The target is a type II haloacid dehalogenase from Acidimicrobiales, or possibly one domain of it.

Target sequence: MIVFDMNETTLDLAPVRAAVDSVAPDAGGFTVFFQKLLQLSMSVSTTGMDFVAFSSLARHAFDAVVAAAGRRASDDEWAQVAEGFGQLEAYPDVVGGLERLRAAGHQTMALTNSEQAGVEAQCESAGLTHLFDHIVSVEAVSTYKPGPAPYLHAAQIAGVSPDRMWMVACHDWDLAGARAVGLNTAFIARPKMSYAPTYPAADLHVNDFGALADHLT

The binder is a helical miniprotein of 94 residues.

Starting design: GRRFSKSERKAAYNPLADRYARIYSAVQRLKRSSSSSSSSERELASIEREAAELFAAIERAVRELGGSFAGLQPVITDSLRDALRSAQAVLRSQ

A model of the two together, with the target as the first chain:
């Protein structure tokens, strides 16, 4: 079983980046927006708060970025960002890599912080639905990565021990969560992504899904 | 018997997952830093007791809450038993 992170790992967030940078060019743009979104998701999960939907956290992160630029975000400006999440494409290496892994007999799963309906729509729009045996949101366990529950839920769905599973991500913190539960880890070095030396090295460090498939087939 | 909401079942799931991750991490730390000492053996015995308590808590959750817990028990139980056996083997080989 190979489990894939979606946002920035499998799905290119370029449309969201373009929308956020268009609306808030002077406030750190998409990079600050996405970091704030992740910070909110981790904070909600670690402080015992009731679960807040990822799309709501994304709106709040966007409002915070615009507020840092000295103004209030309009509903129309948010609608542009939200539309960007509906226009995601897979990175060029993804389809071929997933096909090779599946042809070698691996089961494949998407595991994402995004809402279930959202990730299903994104996979459909990107032509990925047939390449995943399971498409799973953390919504099912009402807590965000890198908490342990999302990864144990993936193991439960797969019906296999965590040590026989792989977590694949371009985010070092996601791999840290998976490792803490006993999954094998593969880092995908997407452009401008780095792996912090704070974390133990992933079991594999590769540049794309093709190289991943070279190691796992 | 009493029926539980989806929210109540999810609230029971997360603490069990947290306990699993702490125990799993403790086993892995023991394996990496282990020496064949009475301190390491006492730590392993303490971890084994915590694992047994977790297995009992999961068994109760399966009986009382059902639903998504039915598949969790074999995944967690087998993984920790294998990890503990591996730690025991490492300590014996020191």
């Amino acid at each position: 079983m190979i489990v894939f992170d979606m946002n920035e790992t499998t799905l290119d967030l370029a449309p969201v980046r373009a929308a956020v940078d268009s609306v808030a060019p002077d406030a750190g743009g998409f990079t600050v927006f996405f970091q704030k979104l992740l910070q909110l998701s981790m904070s909600v999960s670690t402080t015992g708060m009731d679960f807040v939907a990822f799309s709501s956290l994304a709106r709040h992160a966007f409002d915070a970025v615009v507020a840092a630029a000295g103004r209030r975000a309009s509903d129309d400006e948010w609608a542009q960002v939200a539309e960007g999440f509906g226009q995601l494409e897979a990175y060029p290496d993804v389809v071929g890599g997933l096909e090779r892994l599946r042809a070698a007999g691996h089961q494949t799963m998407a595991l994402t912080n995004s809402e279930q309906a959202g990730v299903e729509a994104q996979c459909e729009s990107a032509g990925l639905t047939h390449l995943f045996d399971h498409i799973v949101s953390v919504e099912a366990v009402s807590t965000y990565k890198p908490g342990p529950a999302p990864y144990l839920h993936a193991a439960q769905i797969a019906g296999v021990s965590p040590d026989r599973m792989w977590m694949v991500a371009c985010h070092d913190w996601d791999l840290a969560g998976a490792r803490a539960v006993g999954l094998n880890t593969a880092f995908i070095a997407r452009p401008k992504m780095s792996y912090a030396p704070t974390y133990p090295a992933a079991d594999l460090h590769v540049n794309d899904f093709g190289a991943l498939a070279d190691h796992l087939t | 018997g009493r029926r539980f909401s989806k929210s109540e079942r999810k609230a029971a799931y997360n603490p069990l997952a947290d306990r699993y991750a702490r125990i799993y991490s403790a086993v892995q730390r023991l394996k990496r830093s282990s020496s064949s000492s009475s301190s390491s053996e006492r730590e392993l015995a303490s971890i084994e007791r915590e694992a047994a308590e977790l297995f009992a808590a999961i068994e109760r959750a399966v009986r009382e809450l059902g639903g998504s817990f039915a598949g969790l028990q074999p995944v967690i139980t087998d993984s920790l038993r294998d990890a503990l056996r591996s730690a025991q083997a490492v300590l014996r080989s020191q």

The site combines helical stretches of the target, at E139 to V141, P148 to Q156 and R179 to V181, with loop residues including S142, T143, P162 and G182. The binder faces it with helices 1 and 3. Every replacement is in the binder, and any residue numbered above 94 belongs to the target.

All complexes here are computer models, and all binding outcomes are predictions rather than measurements. Each candidate is built from and compared with the reference, the best design so far, which at first is the starting design.

## Y13E

What happens when Y13E puts an acid in helix 1?

Prediction: The replacement greatly impairs binding, and no reliable complex emerges. Y13 lies against V141 and A149 and hydrogen bonds to Q156 and the H153 backbone. Glutamate is shorter and charged, so it probably cannot cover that surface or reach both partners. The reference stands.

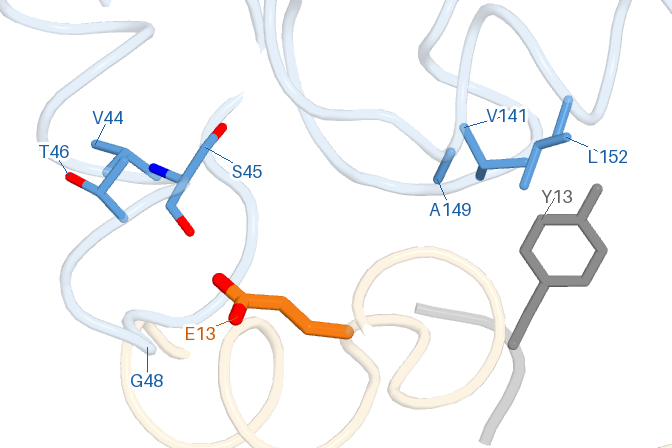
Y13E laid onto the earlier pose near target V141, A149 and L152, with the old side chain gray, the new one orange and target residues blue. Only one of the repeated predictions is pictured each time, with dashes for its possible hydrogen bonds; the text goes by what most predictions agree on, which may be fewer bonds.

## Y24W

How does the larger ring of Y24W fare, farther along helix 1?

Prediction: It is harmless but brings no gain. Tryptophan rests on V181 and G182 just as tyrosine does, so the extra bulk apparently finds nothing more to grip. Y24 stays.

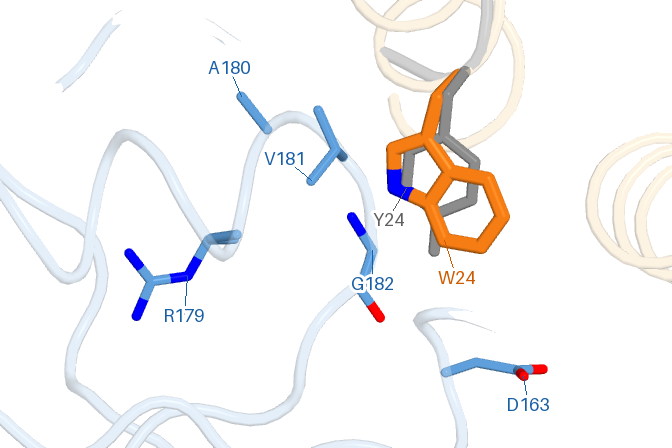
Y24W beside target A180, V181 and G182.

## A17I

What does A17I do in the middle of helix 1?

Prediction: Binding is diminished. Isoleucine keeps alanine's contacts with P148 and A149 and adds L152, while binder L72 gains L152 and Q156. However, Y13 loses V141, A149 and its bond to H153. The added bulk seems to dislodge this neighbor, and A17 is kept.

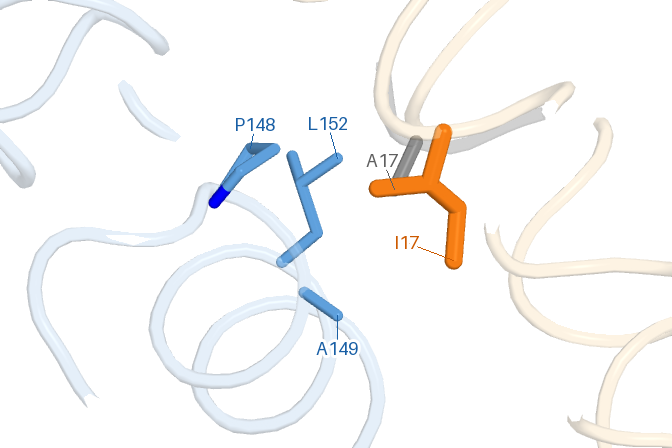
A17I with target P148, A149 and L152.

## Y24V and S68T

What follows from combining Y24V in helix 1 with S68T in helix 3?

Prediction: Binding is essentially unchanged. Valine only grazes A180 to G182, and T68 keeps the hydrogen bond to Q156, which uses the binder's backbone. Binder K10 trades E139 and A140 for a bond to target M49, N14 switches from V141 to T143, and L72 gains L152. Losses and gains may cancel. Neither replacement is kept.

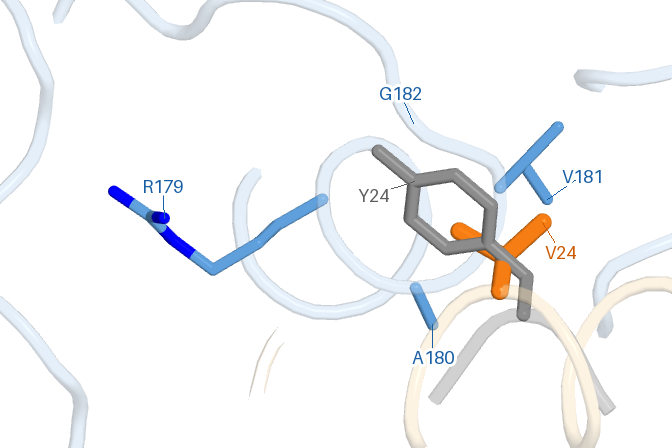
Y24V near target A180, V181 and G182.

## S7R and Y13W

How do S7R and Y13W act together in helix 1?

Prediction: The pair improves binding. S7 has no lasting contact, whereas the long, positive R7 forms a salt bridge with target D50. W13 gives up tyrosine's hydrogen bonds and A149 but spreads over V141, L152, H153 and Q156. Binder V75 shifts from A155 to V160. Either replacement could be responsible, and both enter the new reference.

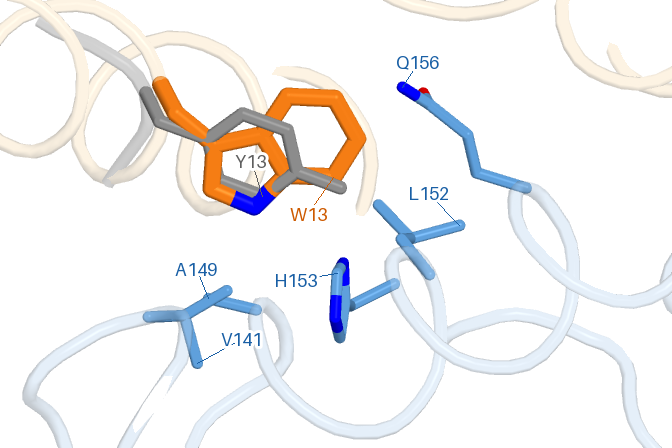
Y13W among target V141, A149, L152, H153 and Q156.

## A70L

Does A70L in helix 3 make a difference?

Prediction: The replacement is neutral. Alanine only brushes Q156, and leucine finds no stable partner, so its hydrophobic surface seems to go unused. W13 loses H153 at no evident cost. The reference is unchanged.

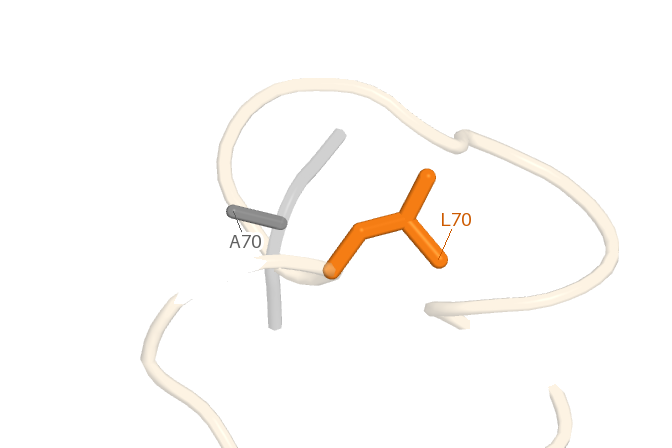
A70L with the old binder laid onto the new pose and no target residue close enough to draw.

## W13L and A17L

What comes of placing leucines one turn apart with W13L and A17L?

Prediction: They are very harmful, leaving the binder without a dependable placement. Leucine at 13 lacks the broad ring that covers V141 and L152 to Q156, while at 17 it may crowd P148 and A149. The two effects cannot be separated, and both replacements are dropped.

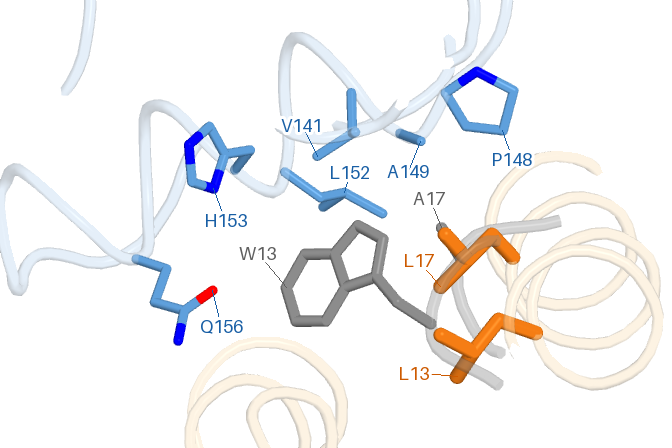
W13L and A17L near target V141, P148, A149 and L152.

## Q73Y and S79V

How does helix 3 respond to Q73Y with S79V?

Prediction: The combination impairs binding. Q73 touches Q156 and hydrogen bonds to its backbone, but Y73 makes no lasting contact. V79 exchanges serine's bond to S161 for nonpolar contact with P162. Binder V75 loses V160, although Y20 gains a bond to V181. The lost polar contacts may explain the decline, and the reference holds.

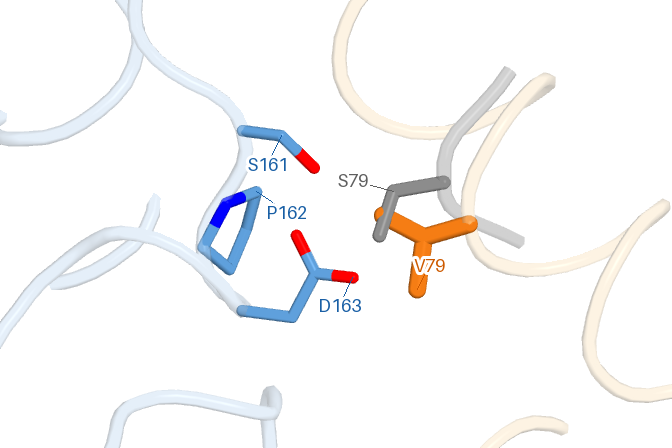
S79V beside target S161, P162 and D163.

## W13Y and V75I

What happens when W13Y restores tyrosine and V75I enlarges a helix 3 side chain?

Prediction: Together they boost binding. Y13 recovers A149 and its hydrogen bonds to H153 and Q156. Where V75 lies along G159 to S161, I75 sits against the nonpolar A155 and P162, and binder Y20 bonds to the V181 backbone. Both helices may be better seated, though neither replacement can be credited alone. This becomes the reference, with R7 retained.

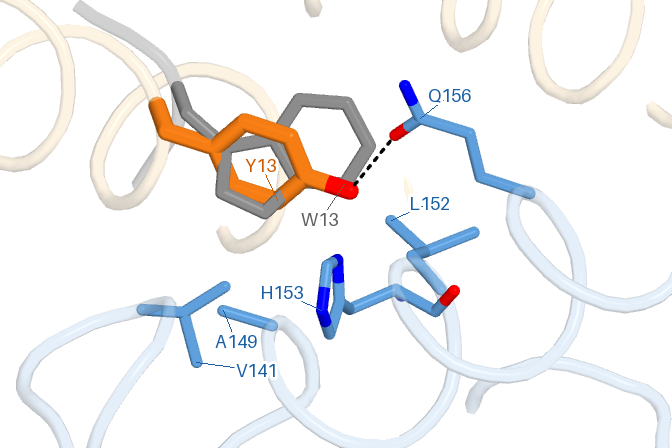
W13Y with target V141, A149, H153 and Q156.

## I75E

What is the effect of a negative charge from I75E?

Prediction: It is harmful. Glutamate leaves A155 and only skims G159, S161 and P162, as might be expected of a charge facing a nonpolar patch. Binder I76 takes over A155 and P162, but Y13 and S68 lose their bonds to Q156, and Y20 its bond to V181. I75 stays.

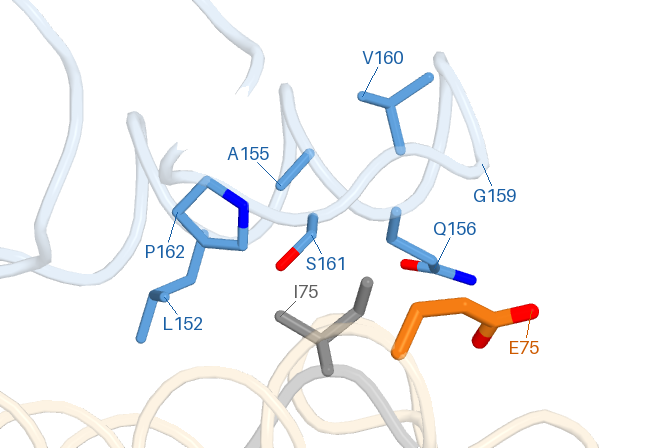
I75E near target A155, G159, S161 and P162.

## A17Y

How does an aromatic ring introduced by A17Y fare?

Prediction: Binding diminishes sharply. Y17 touches P148 and L152 but loses A149, and binder L72 gains Q156. As with A17I, Y13 is parted from V141, A149 and H153. The repeated pattern suggests that helix 1 needs a small residue here to lie close to the target. Alanine remains.

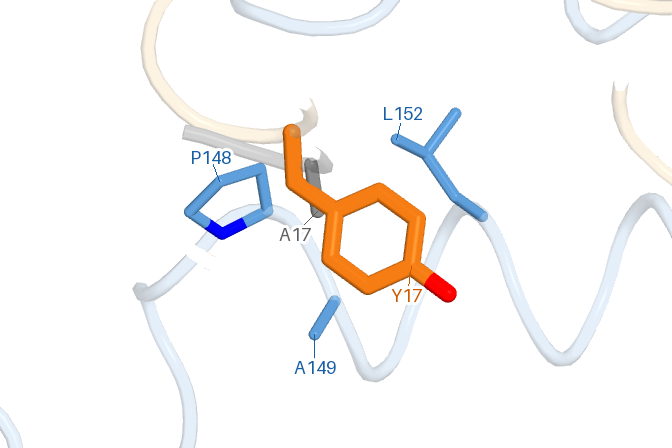
A17Y against target P148, A149 and L152.

## N14Q and Y20R

What do N14Q and Y20R do to helix 1's hold?

Prediction: They severely impair binding, and modeling yields no trustworthy complex. N14 bonds to the V141 backbone and touches T143, and the longer glutamine may overshoot. Y20 covers L152 and V181 and bonds to the latter's backbone, so arginine would bring charge to a hydrophobic surface. Either could be at fault, and neither is kept.

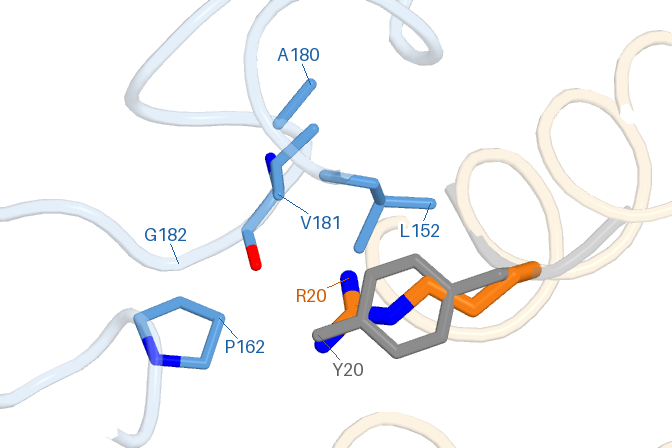
Y20R laid onto the earlier pose near target L152, V181 and G182.

## A52R and D78N

What results from A52R in helix 2 with D78N in helix 3?

Prediction: The pair is strongly harmful, with no credible binding arrangement. Neither original residue touches the target consistently, so the contacts do not explain this. Both replacements make the binder more positive and might disturb its own structure, but that is conjecture. The reference stands.

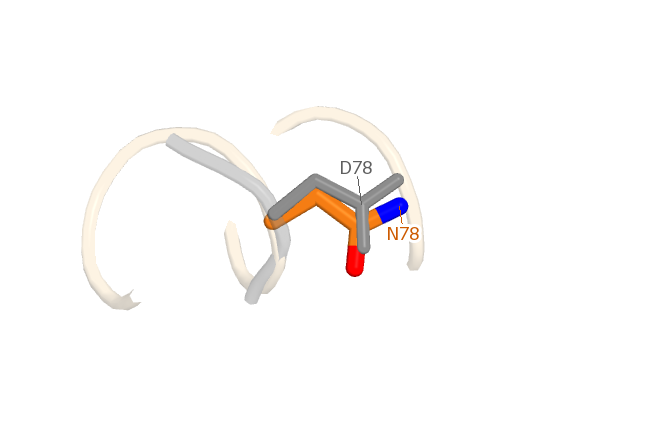
D78N laid onto the earlier pose, with no target residue close enough to draw.

## K10E and Y20E

How does helix 1 fare with the acids of K10E and Y20E?

Prediction: Binding is greatly diminished, and the complex cannot be modeled with assurance. K10 bonds to the E139 backbone and touches A140 and S142. Glutamate cannot donate that bond and may be repelled by E139, while E20 removes the ring covering L152 and V181. Their shares are unknown, and both are discarded.

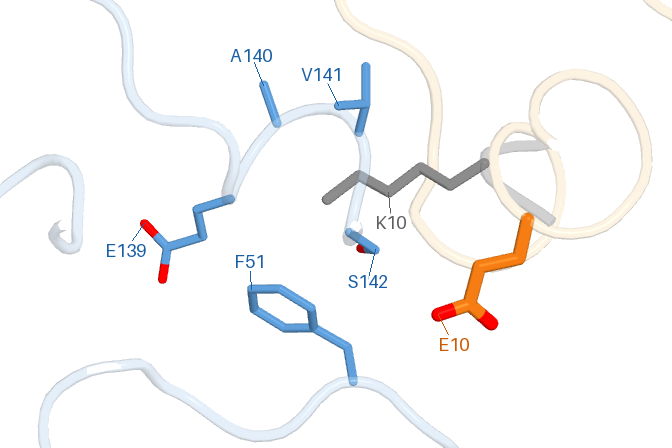
K10E laid onto the earlier pose beside target E139, A140, V141 and S142.

## I75M

What happens when I75M exchanges one hydrophobic side chain for another?

Prediction: It proves very harmful. Methionine moves from A155 and P162 to G159 and V160. Binder I76 picks up P162, but Y13 loses its bond to Q156 and Y20 its bond to V181. Both losses also accompany I75E, suggesting that a compact, branched side chain here helps position the whole binder. I75 is retained.

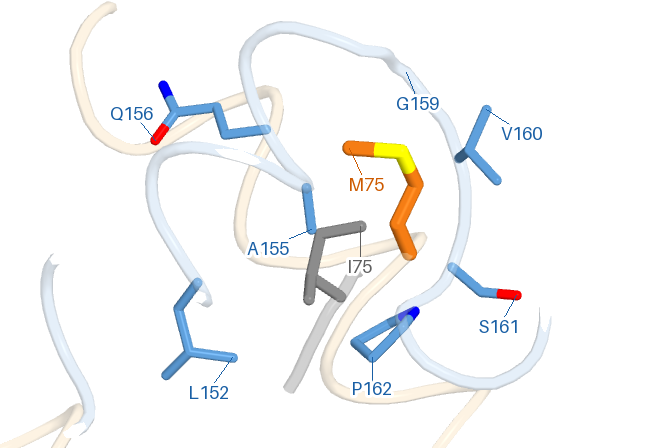
I75M near target A155, G159, V160 and P162.

## Y13V and A21W

What comes of shrinking one helix 1 residue and enlarging another, through Y13V and A21W?

Prediction: The pair impairs binding heavily, and no convincing complex forms. Valine has neither the reach nor the hydroxyl to bond with H153 and Q156. Tryptophan may collide with P148, which A21 touches directly. Either change could suffice, and the reference holds.

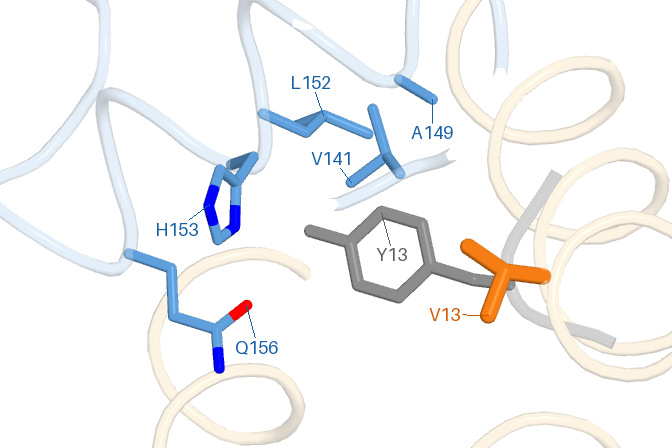
Y13V laid onto the earlier pose near target V141, A149, H153 and Q156.

## Y24E and I75L

How do Y24E in helix 1 and I75L in helix 3 combine?

Prediction: They are highly harmful, leaving the binder's position uncertain. Tryptophan and valine at 24 appear in candidates with unchanged outcomes, but glutamate brings a charge to V181 and G182. Leucine branches farther from the backbone than isoleucine and may fit A155 and P162 poorly. The cause is unresolved, and neither is adopted.

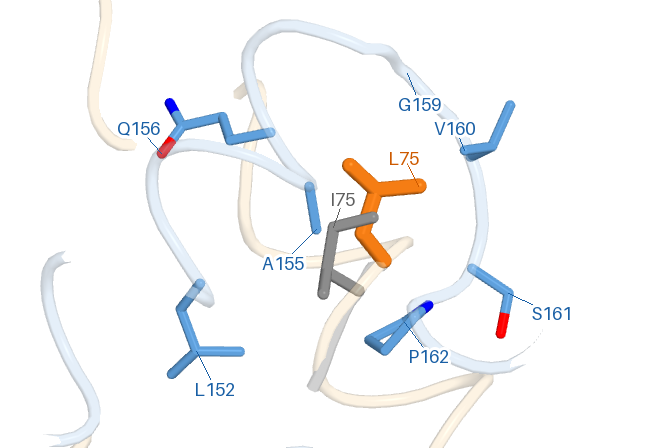
I75L laid onto the earlier pose near target A155, V160 and P162.

## K10I

What does K10I do near the start of helix 1?

Prediction: It improves binding. Lysine's bond to the E139 backbone and its contact with A140 disappear, and binder N14 loses T143. Isoleucine keeps S142 and settles against V141. Covering this hydrophobic residue plausibly outweighs a hydrogen bond that must compete with water. The candidate becomes the reference.

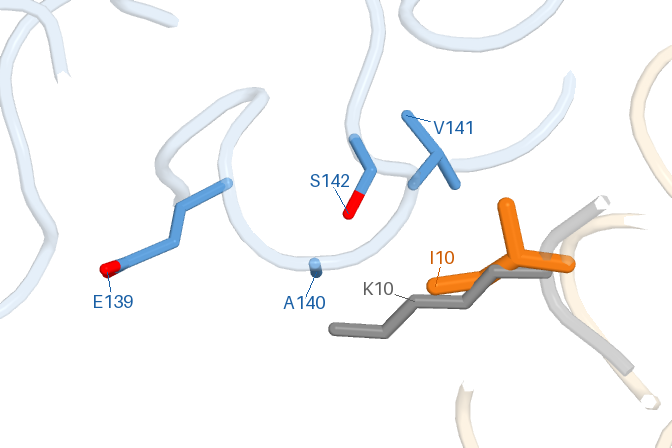
K10I beside target E139, A140, V141 and S142.

## What this target wants

The best design overall carries S7R, K10I and V75I. Its modeled interface is confident, and it is predicted to bind far better than the starting design.

Final design: GRRFSKRERIAAYNPLADRYARIYSAVQRLKRSSSSSSSSERELASIEREAAELFAAIERAVRELGGSFAGLQPIITDSLRDALRSAQAVLRSQ

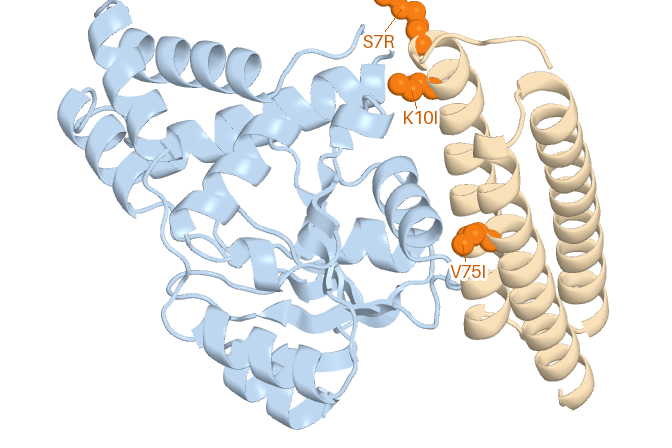
The whole final complex, with the target pale blue, the binder pale orange and side chains that differ from the start as orange spheres.

The predictions favor an interface carried mainly by binder helix 1. Position 10 prefers isoleucine to lysine against V141 and S142. Position 13 favors a large aromatic ring, with tyrosine also bonding to H153 and Q156. Alanine suits position 17, where the helix passes close to P148 and A149. N14 bonds to V141, Y20 covers L152 and V181, and A21 meets P148, though these three are only ever replaced in pairs. Position 24 is more forgiving of size. R7 is retained, but its benefit is never isolated, and its salt bridge to target D50 is not among the final contacts.

On helix 3, the predictions favor a compact, branched hydrophobic residue at 75, with isoleucine against A155 and P162, while the backbone of S68 bonds to Q156. They argue against bulk at 17, acids at 13 or 75, and methionine at 75. Less certainly, they also discourage charge at 20 or 24 and the loss of polar side chains at 73 and 79.